Student: Which surface of the target does this nanobody cover?

Tutor: The target is a putative pre-16S rRNA nuclease from Bdellovibrionota. The nanobody covers one face of a helix, the neighbouring loops and the C-terminal tail. All structures and outcomes here are computed by comparing modelled interfaces, not measured.

Student: Here are the sequences, each numbered sequentially rather than by an antibody scheme.

Target: MESQFAHRAILAIDYGKKVTGLATYTPEVDPFPLLYGTIPYRSDSELADQIRSIAIDENIEIIVLGLPLLTDGQESKMTKIVRVFAQVLASHLGEDRTIYLQDETLTSYEARERMKNSPSFNFKVDENKVDSVAAAIILEDFMQAGFREKLCKY

Starting nanobody: QVQLVESGGGVVQPGRSLRLSCAASGSISSIENMGWYRQAPGKQRELVASILSANDFTNYADSVKGRFTISRDNSKNTMYLQMNSLKPEDTAVYYCYAVDNVDGIDLDDDDDFYWGQGTQVTVSS

Folding the sequences together gives this model.
């Protein structure tokens, strides 16, 4: 199932106009996605540069960017904002890293529910970690789901 | 405010080419991203191609990759979409869009995205 990504480090991104959440996973090395942290938003260009620095430092080959669709699969304004950011990010990362867009409908809700049901979070929502847990959920869905929208450069 | 006017649509046979134009006017010095969406009958609007103003970095939908080319002419403030090897599934209304200041986009405000009126492209035998 995951052989094409075996030993290739993946960074998942939960983009936000206030805070961006990050999670990492290297299939067949890590047992599950790891919370990496968050980045406060200043601009798309600065965020893309910080992600580029992380990708270099962590030897990331694959980027998974959450795409916030409406529950019926239609695009929202936030969907279009994320598509613009995806292009900015691609211009900063160059040709060596592949960007996928992954449907992230309801991932923040799922992140909070996961915390409420987890002994590692003492069964409480930690608001400081919601965004990084959401990024981990995006990464889990990417690894399990058959749908992946690849950002095509040319 | 930014105004966008599309042109170049029409009816063509499969395998032929069209070139769409999107002329921008108004407060255009702040435009950071431009591109094309299309909407076929009964389908949702989809991104076709985009270009960043700062470095002309381009991106394409997988369905048009290798057939369509987005470009711009800064001296005329005009963006182009060269559409080669047209197929019946390319039939749609094509809308150009522009974004000023991607870093200042407010989710509660619709004035960050500017849209043209649309131009019809029909590919049929």
């Amino acid at each position: 199932m995951e052989s094409q990504f075996a030993h290739r480090a993946i960074l998942a991104i939960d983009y936000g106009k206030k805070v961006t959440g990050l999670a990492t996973y290297t299939p067949e090395v890590d047992p599950f996605p790891l919370l990496y942290g968050t980045i406060p938003y200043r601009s798309d260009s600065e965020l893309a540069d910080q992600i580029r620095s992380i990708a270099i430092d962590e030897n990331i080959e694959i980027i998974v960017l959450g795409l916030p669709l409406l529950t019926d699969g239609q695009e929202s304004k936030m969907t279009k904002i994320v598509r613009v950011f995806a292009q900015v990010l691609a211009s900063h990362l160059g040709e060596d890293r592949t960007i996928y867009l992954q449907d992230e409908t309801l991932t923040s809700y799922e992140a909070r529910e996961r915390m409420k049901n987890s002994p590692s979070f003492n069964f409480k929502v930690d608001e400081n970690k919601v965004d990084s847990v959401a990024a981990a959920i995006i990464l889990e869905d990417f690894m399990q789901a058959g749908f992946r929208e690849k950002l095509c450069k040319y | 405010q930014v105004q966008l006017v599309e042109s170049g649509g029409g009816v063509v046979q499969p395998g032929r080419s069209l070139r769409l134009s999107c002329a921008a006017s108004g407060s255009i010095s702040s435009i950071e991203n431009m591109g094309w969406y299309r909407q076929a009958p009964g389908k949702q609007r989809e991104l076709v191609a985009s270009i960043l103003s700062a470095n002309d970095f381009t991106n394409y939908a997988d369905s048009v990759k290798g057939r369509f080319t987005i470009s711009r002419d800064n001296s005329k403030n005009t963006m182009y979409l060269q559409m080669n090897s047209l197929k019946p599934e390319d039939t749609a209304v094509y809308y150009c869009y522009a974004v000023d200041n991607v870093d200042g986009i407010d989710l509660d405000d619709d004035d960050d995205f500017y849209w043209g009126q649309g131009t019809q492209v029909t590919v049929s035998s």

The first change is N55H in CDR2, where the asparagine only grazes the target's S91. What happens?

Tutor: It underperforms the start in silico, so N55 stays. The model cannot place the variant reliably, and so faint a contact doesn't explain why.

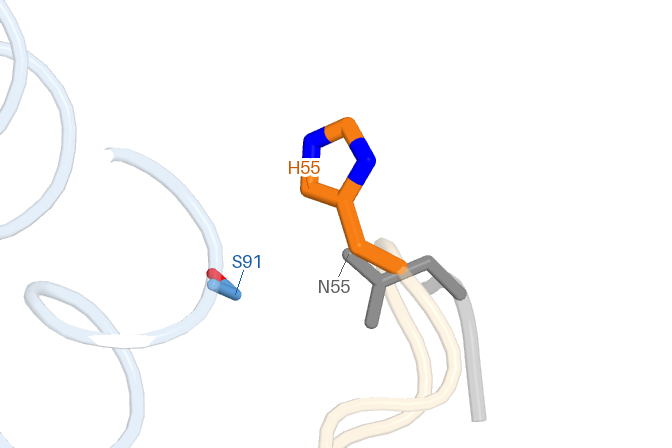
N55H beside the target's S91, with the variant overlaid on the earlier pose, the old side chain gray, the new one orange and target residues blue. The close-ups each come from a single predicted structure, whose polar contacts are dashed; the text follows the consensus of the predictions, so the two can differ.

Student: What about N33Y? This CDR1 asparagine rests against the target's V84 and hydrogen-bonds to its Q87.

Tutor: It outperforms the start by a wide margin in silico and becomes the best design so far. The tyrosine gives up the hydrogen bond and lies against both residues, while the nanobody's Y37 gains a hydrogen bond to the target's E75. A broad ring probably covers this helix face better than a small amide.

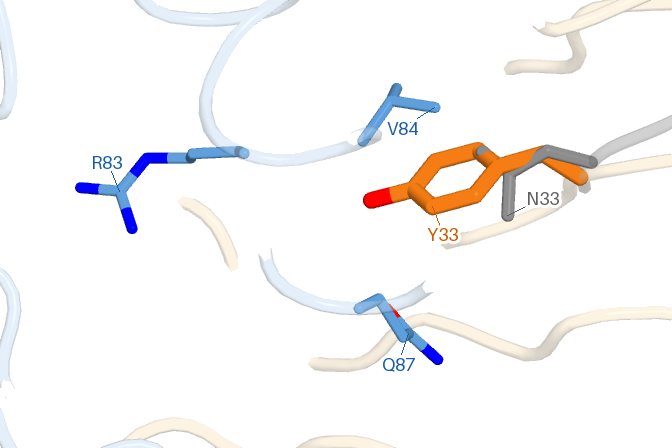
N33Y with the target's R83, V84 and Q87.

Student: And L52N, in CDR2? The leucine contacts the target's Q87 and V88.

Tutor: That is expected to hurt badly, so L52 stays. The nanobody adopts a different pose, with N52 hydrogen-bonding to the target's E140. The leucine's nonpolar contact likely helps anchor the original arrangement.

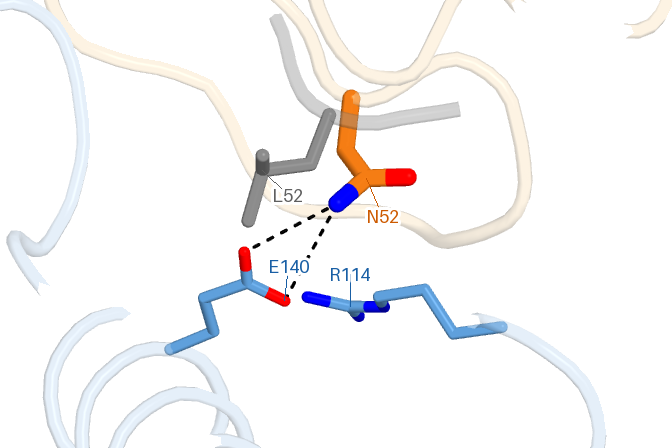
L52N near the target's R114 and E140, with the old binder overlaid on the new pose.

Student: Next is E32K+Y33N+G104I. Y33 covers the target's V84 and Q87; the other two have no steady contact.

Tutor: The combination underperforms in silico and is dropped. K32 forms a salt bridge with the target's D44, I104 brushes its K17, and N33 recovers the hydrogen bond to Q87. Given the earlier gain from tyrosine, losing the ring probably outweighs these additions.

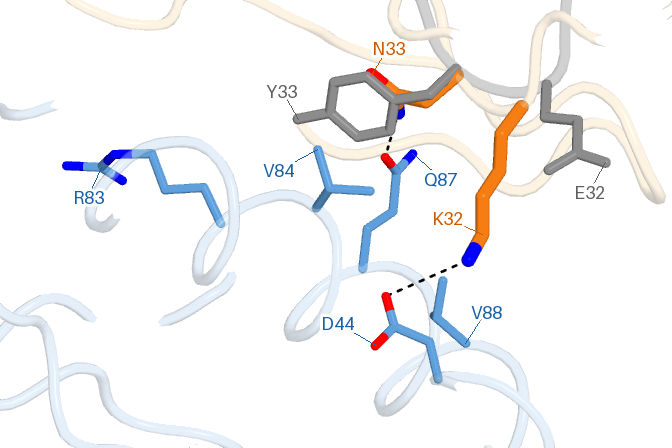
Y33N and E32K with the target's D44, R83, V84, Q87 and V88.

Student: How about N59Q+I105L+D110E? On the target, N59 touches L151 and hydrogen-bonds to the C152 backbone, I105 touches I81 and V84 and makes a backbone bond to K17, and D110 skims K77.

Tutor: The prediction is essentially level, and the best design so far stands. Q59 keeps its contacts and adds the target's Q87, L105 loses the K17 bond, and E110 remains peripheral. These conservative swaps may simply offset one another.

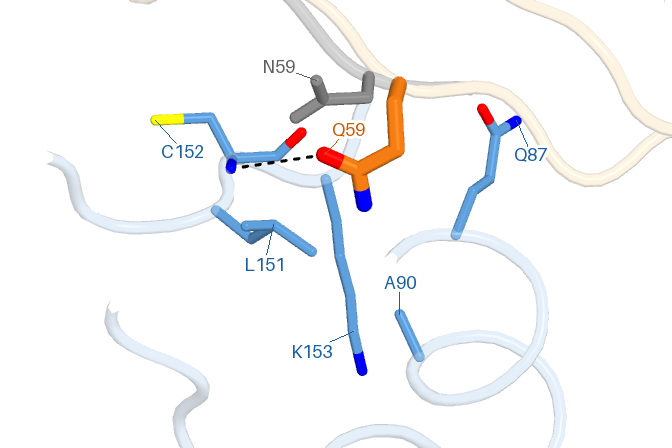
N59Q with the target's Q87, A90, L151, C152 and K153.

Student: Then Y33M+S50R+F57L. All three old residues meet the target's Q87: Y33 lies against it, S50 bonds through backbone and side chain, and F57 bonds through its backbone while covering A90, S91 and K153.

Tutor: A large loss is predicted, with no dependable placement, so none is kept. Removing two rings while inserting a long arginine plausibly disrupts the fit around Q87, but the changes can't be separated.

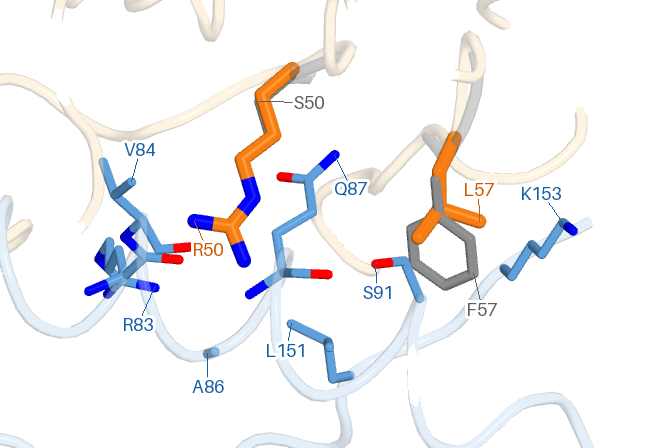
F57L and S50R overlaid on the earlier pose, near target residues including R83, Q87 and K153.

Student: What of F57Y+V102I+G104N? F57 has those same contacts, CDR3's V102 touches the target's V84, and G104 has no steady partner.

Tutor: This is expected to help, and all three carry forward. Y57 retains the backbone bond to the target's Q87 and still covers A90, S91 and K153. I102 keeps V84 and adds a backbone bond to K17, while N104 stays free. The nanobody's Y60 also gains contact with K153. Slightly larger side chains may fit more snugly, though no single change earns the credit.

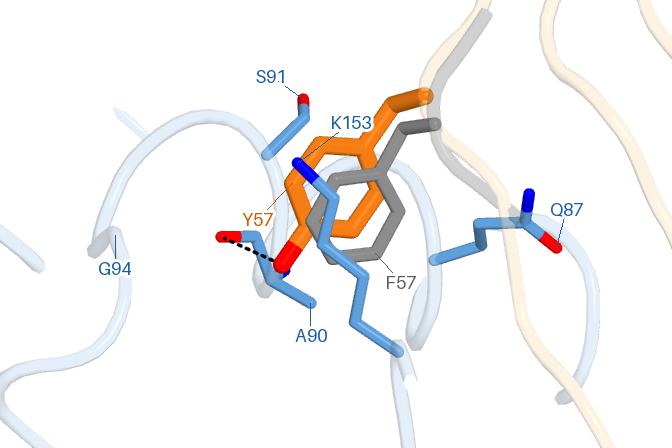
F57Y with the target's Q87, A90, S91, G94 and K153.

Student: Now Y57F+L107R+F113L. Y57 sits as you describe; in CDR3, L107 touches the target's M78, and F113 its K77, K80 and I81.

Tutor: In silico it underperforms, and it is set aside. F57 keeps similar contacts, but L113 reaches only K80, and R107 just grazes K77 and I81. Lost packing and a positive charge near the target's lysines could both contribute.

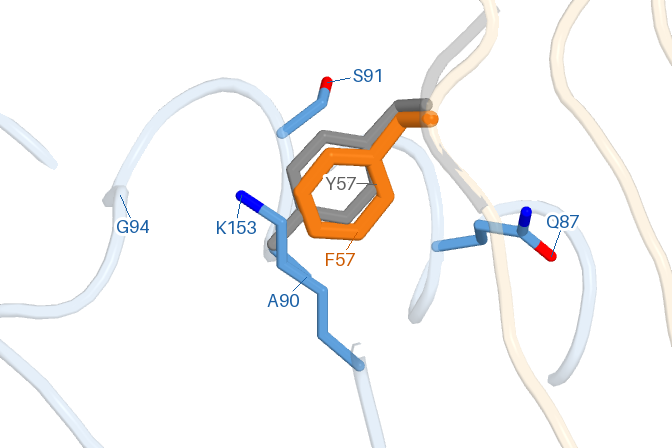
Y57F with the target's Q87, A90, S91, G94 and K153.

Student: And Y33G+Y57F+N104D? The rings cover the target's helix from V84 to S91, while N104 has no steady contact.

Tutor: It underperforms heavily in silico and is discarded; the model finds no convincing arrangement. Earlier designs dock with F57, so stripping away the side chain at 33 is a likelier cause, though N104D is not excluded.

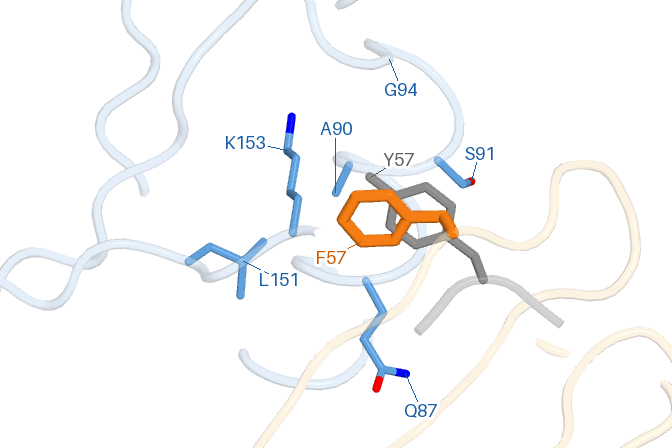
Y57F with the target's Q87, A90, S91, G94, L151 and K153.

Student: What about S50V+L52D+T58S in CDR2? S50 hydrogen-bonds to the target's Q87, L52 touches Q87 and V88, and T58 brushes Q87 and K153.

Tutor: These are expected to hurt severely and are not kept. The placement becomes uncertain. Valine lacks serine's hydroxyl, and aspartate would put a charge beside nonpolar V88, so either could be responsible.

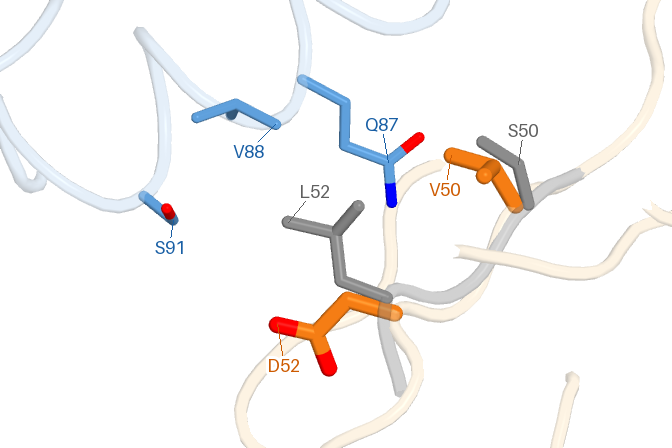
L52D and S50V overlaid on the earlier pose, with the target's Q87, V88 and S91.

Student: Next, E32D+S53T+D109T. Only D109, in CDR3, has a steady contact: a backbone bond to the target's K77.

Tutor: This outperforms the best design so far in silico and replaces it. T109 preserves that bond, D32 and T53 stay off the target, and the nanobody's L107 gains a backbone bond to K77. The loop may settle better around the lysine, but the contacts don't reveal which change matters.

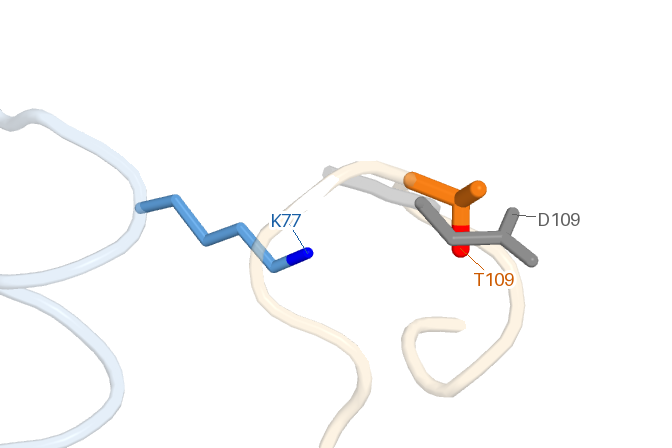
D109T with the target's K77.

Student: How does Y33I+S50Q+Y57S fare? Again, all three old residues engage the target's Q87, with the rings also covering V84, A90, S91 and K153.

Tutor: It falls far behind in silico and is dropped. I33 touches only V84, Q50 bonds to the target's R83 backbone instead of Q87, and S57 hydrogen-bonds to Q87 but loses the ring's packing. New polar bonds apparently don't replace that coverage.

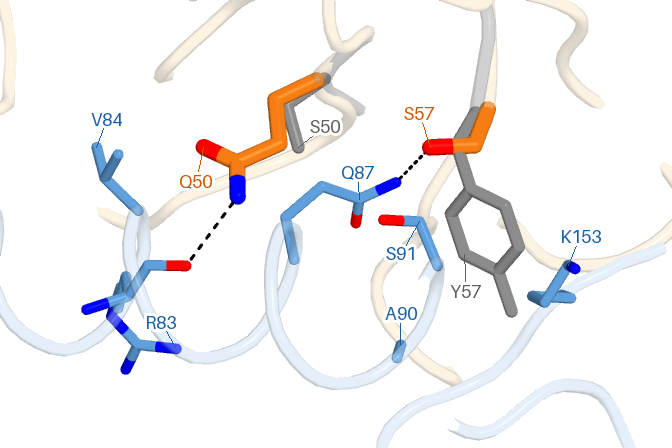
Y57S and S50Q with the target's R83, V84, Q87, A90, S91 and K153.

Student: And D108E alone? This CDR3 aspartate only skims the target's K77.

Tutor: No appreciable effect is predicted, so D108 stays. Glutamate skims K77 too, and with the same charge at the interface's edge, its extra length probably matters little.

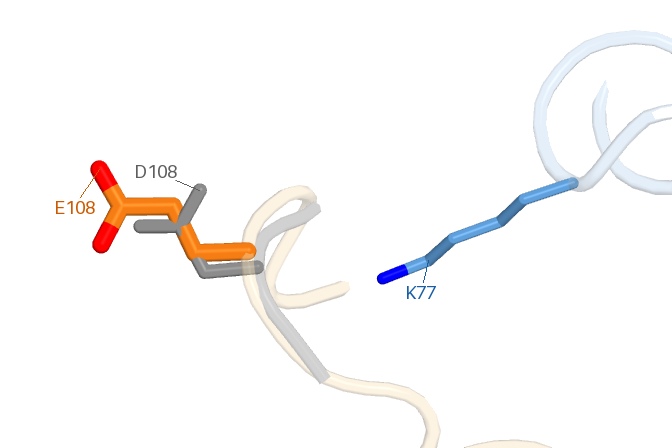
D108E with the target's K77.

Student: Then S50I+I105L+L107I. On the target, S50 bonds to Q87, I105 touches I81, and L107 touches K17 and makes its backbone bond to K77.

Tutor: The set is expected to hurt and is left behind. L105 still meets I81, but I50 merely rests against Q87, and I107 shifts to the target's M78. The lost bonds to Q87 and K77 may explain it, despite new ones from the nanobody's N55 and N59.

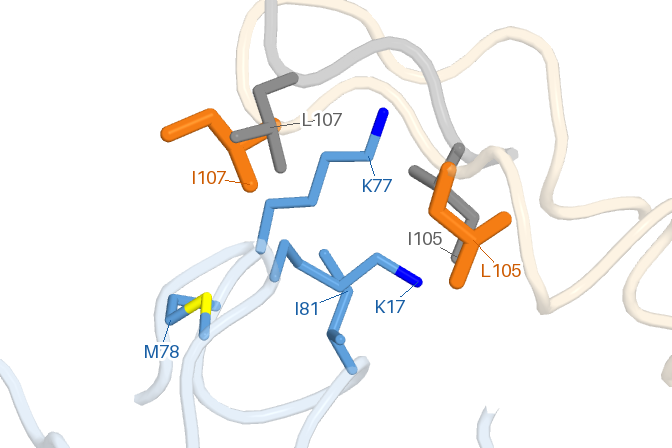
L107I and I105L with the target's K17, K77, M78 and I81.

Student: What about Y57R+Y97N+T109I? Y57 covers the target's A90, S91 and K153, Y97 leans on its K80, and T109 bonds to its K77 through the backbone.

Tutor: The predicted loss is large, leaving no trustworthy pose and nothing to carry forward. Two rings disappear, and arginine near K153 could add repulsion.

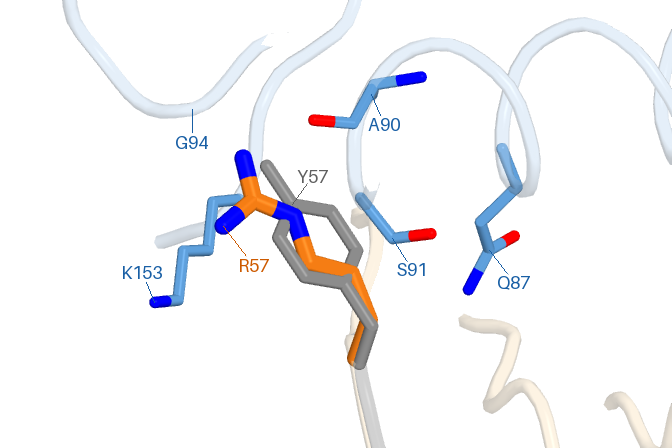
Y57R overlaid on the earlier pose, with the target's Q87, A90, S91, G94 and K153.

Student: And L52N+Y57T+D103S? L52 and Y57 cover the target's helix around Q87. CDR3's D103 touches the target's S43 and bonds to Y41 and the D44 backbone, close to D44's own negative charge.

Tutor: This underperforms sharply in silico, with no settled placement, and is rejected. L52N alone is already very costly in the predictions, so we can't tell whether removing the charge at 103 has merit.

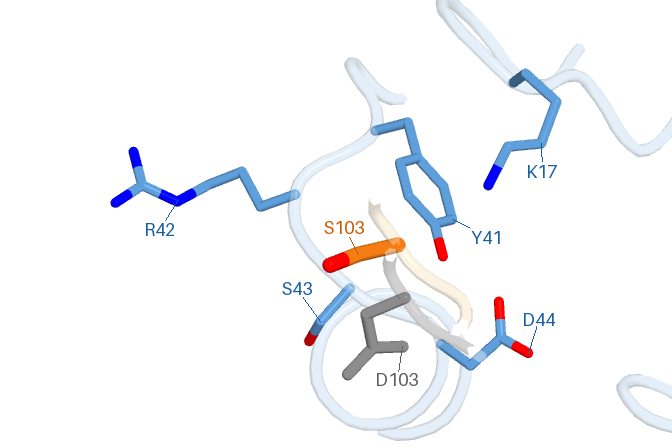
D103S with the target's K17, Y41, R42, S43 and D44.

Student: Consider I51Y+I102Y+T109F. I51 grazes the target's Q87, I102 touches D44 and V84 and bonds to K17, and T109 bonds to K77.

Tutor: They are expected to hurt considerably, so none stays. Y51 has no steady contact, and F109 keeps the backbone bond. Y102 reaches the target's V88 but loses K17, while the nanobody's D103 trades Y41 for S45. The added bulk may displace CDR3.

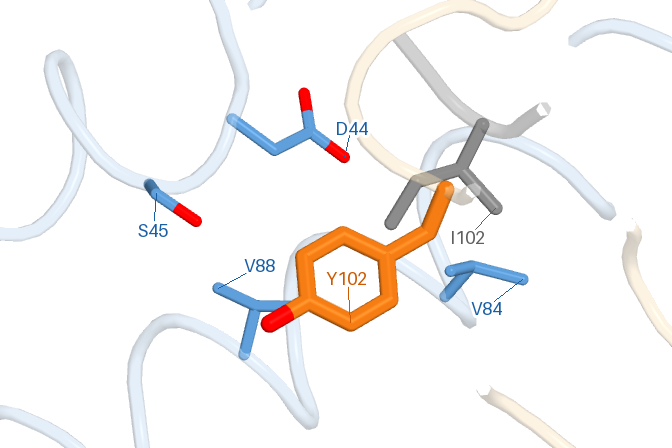
I102Y with the target's D44, S45, V84 and V88.

Student: What about L52V+N55S+Y57W? L52 touches the target's Q87 and V88, N55 grazes S91, and Y57 covers A90, S91 and K153 while bonding to Q87.

Tutor: It underperforms by a wide margin in silico and is dropped. S55 still grazes S91, but V52 no longer reaches V88. W57 extends to the target's G94, and both it and S50 lose their backbone bonds to Q87. A shorter side chain beside a bulkier one may shift CDR2.

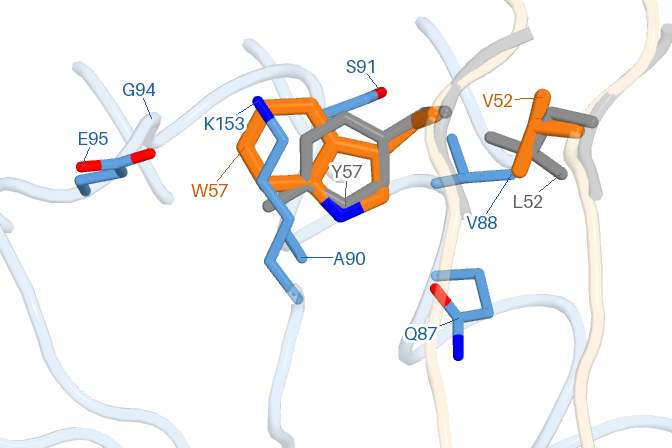
Y57W and L52V with target residues including Q87, V88, S91, G94 and K153.

Student: Which design comes out best overall?

Tutor: The one carrying E32D+N33Y+S53T+F57Y+V102I+G104N+D109T. It far outperforms the start in silico and has a confidently modelled interface, though real binding is unknown.

Final nanobody: QVQLVESGGGVVQPGRSLRLSCAASGSISSIDYMGWYRQAPGKQRELVASILTANDYTNYADSVKGRFTISRDNSKNTMYLQMNSLKPEDTAVYYCYAVDNIDNIDLDTDDDFYWGQGTQVTVSS

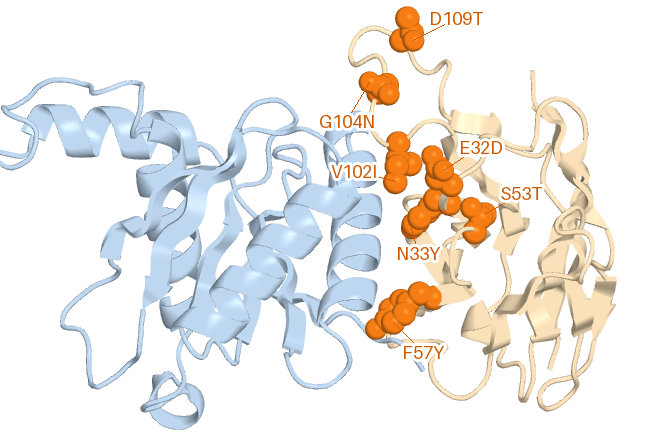
The whole final complex, with the target pale blue, the nanobody pale orange and side chains that differ from the start as orange spheres.

Student: So what does this target want from a binder?

Tutor: The predictions favor close coverage of its helix around V84, Q87 and V88. Single changes give the clearest evidence: tyrosine at nanobody position 33 and leucine at 52, each preferred to asparagine. Combined changes suggest a small hydrogen-bonding serine at 50 and tyrosine or phenylalanine at 57.

Around that core, the nanobody's N59 and Y60 bond to the backbone of the target's tail. In CDR3, the favored design has aliphatic residues at 102 and 105 against the target's V84 and I81, rings at 97 and 113 against K80, and backbone bonds from 106, 107 and 109 to K77.

The predictions argue against polar or shorter residues at 52, histidine at 55 and, less directly, removing the interface rings, enlarging 50 or adding bulky rings at 51, 102 and 109 together.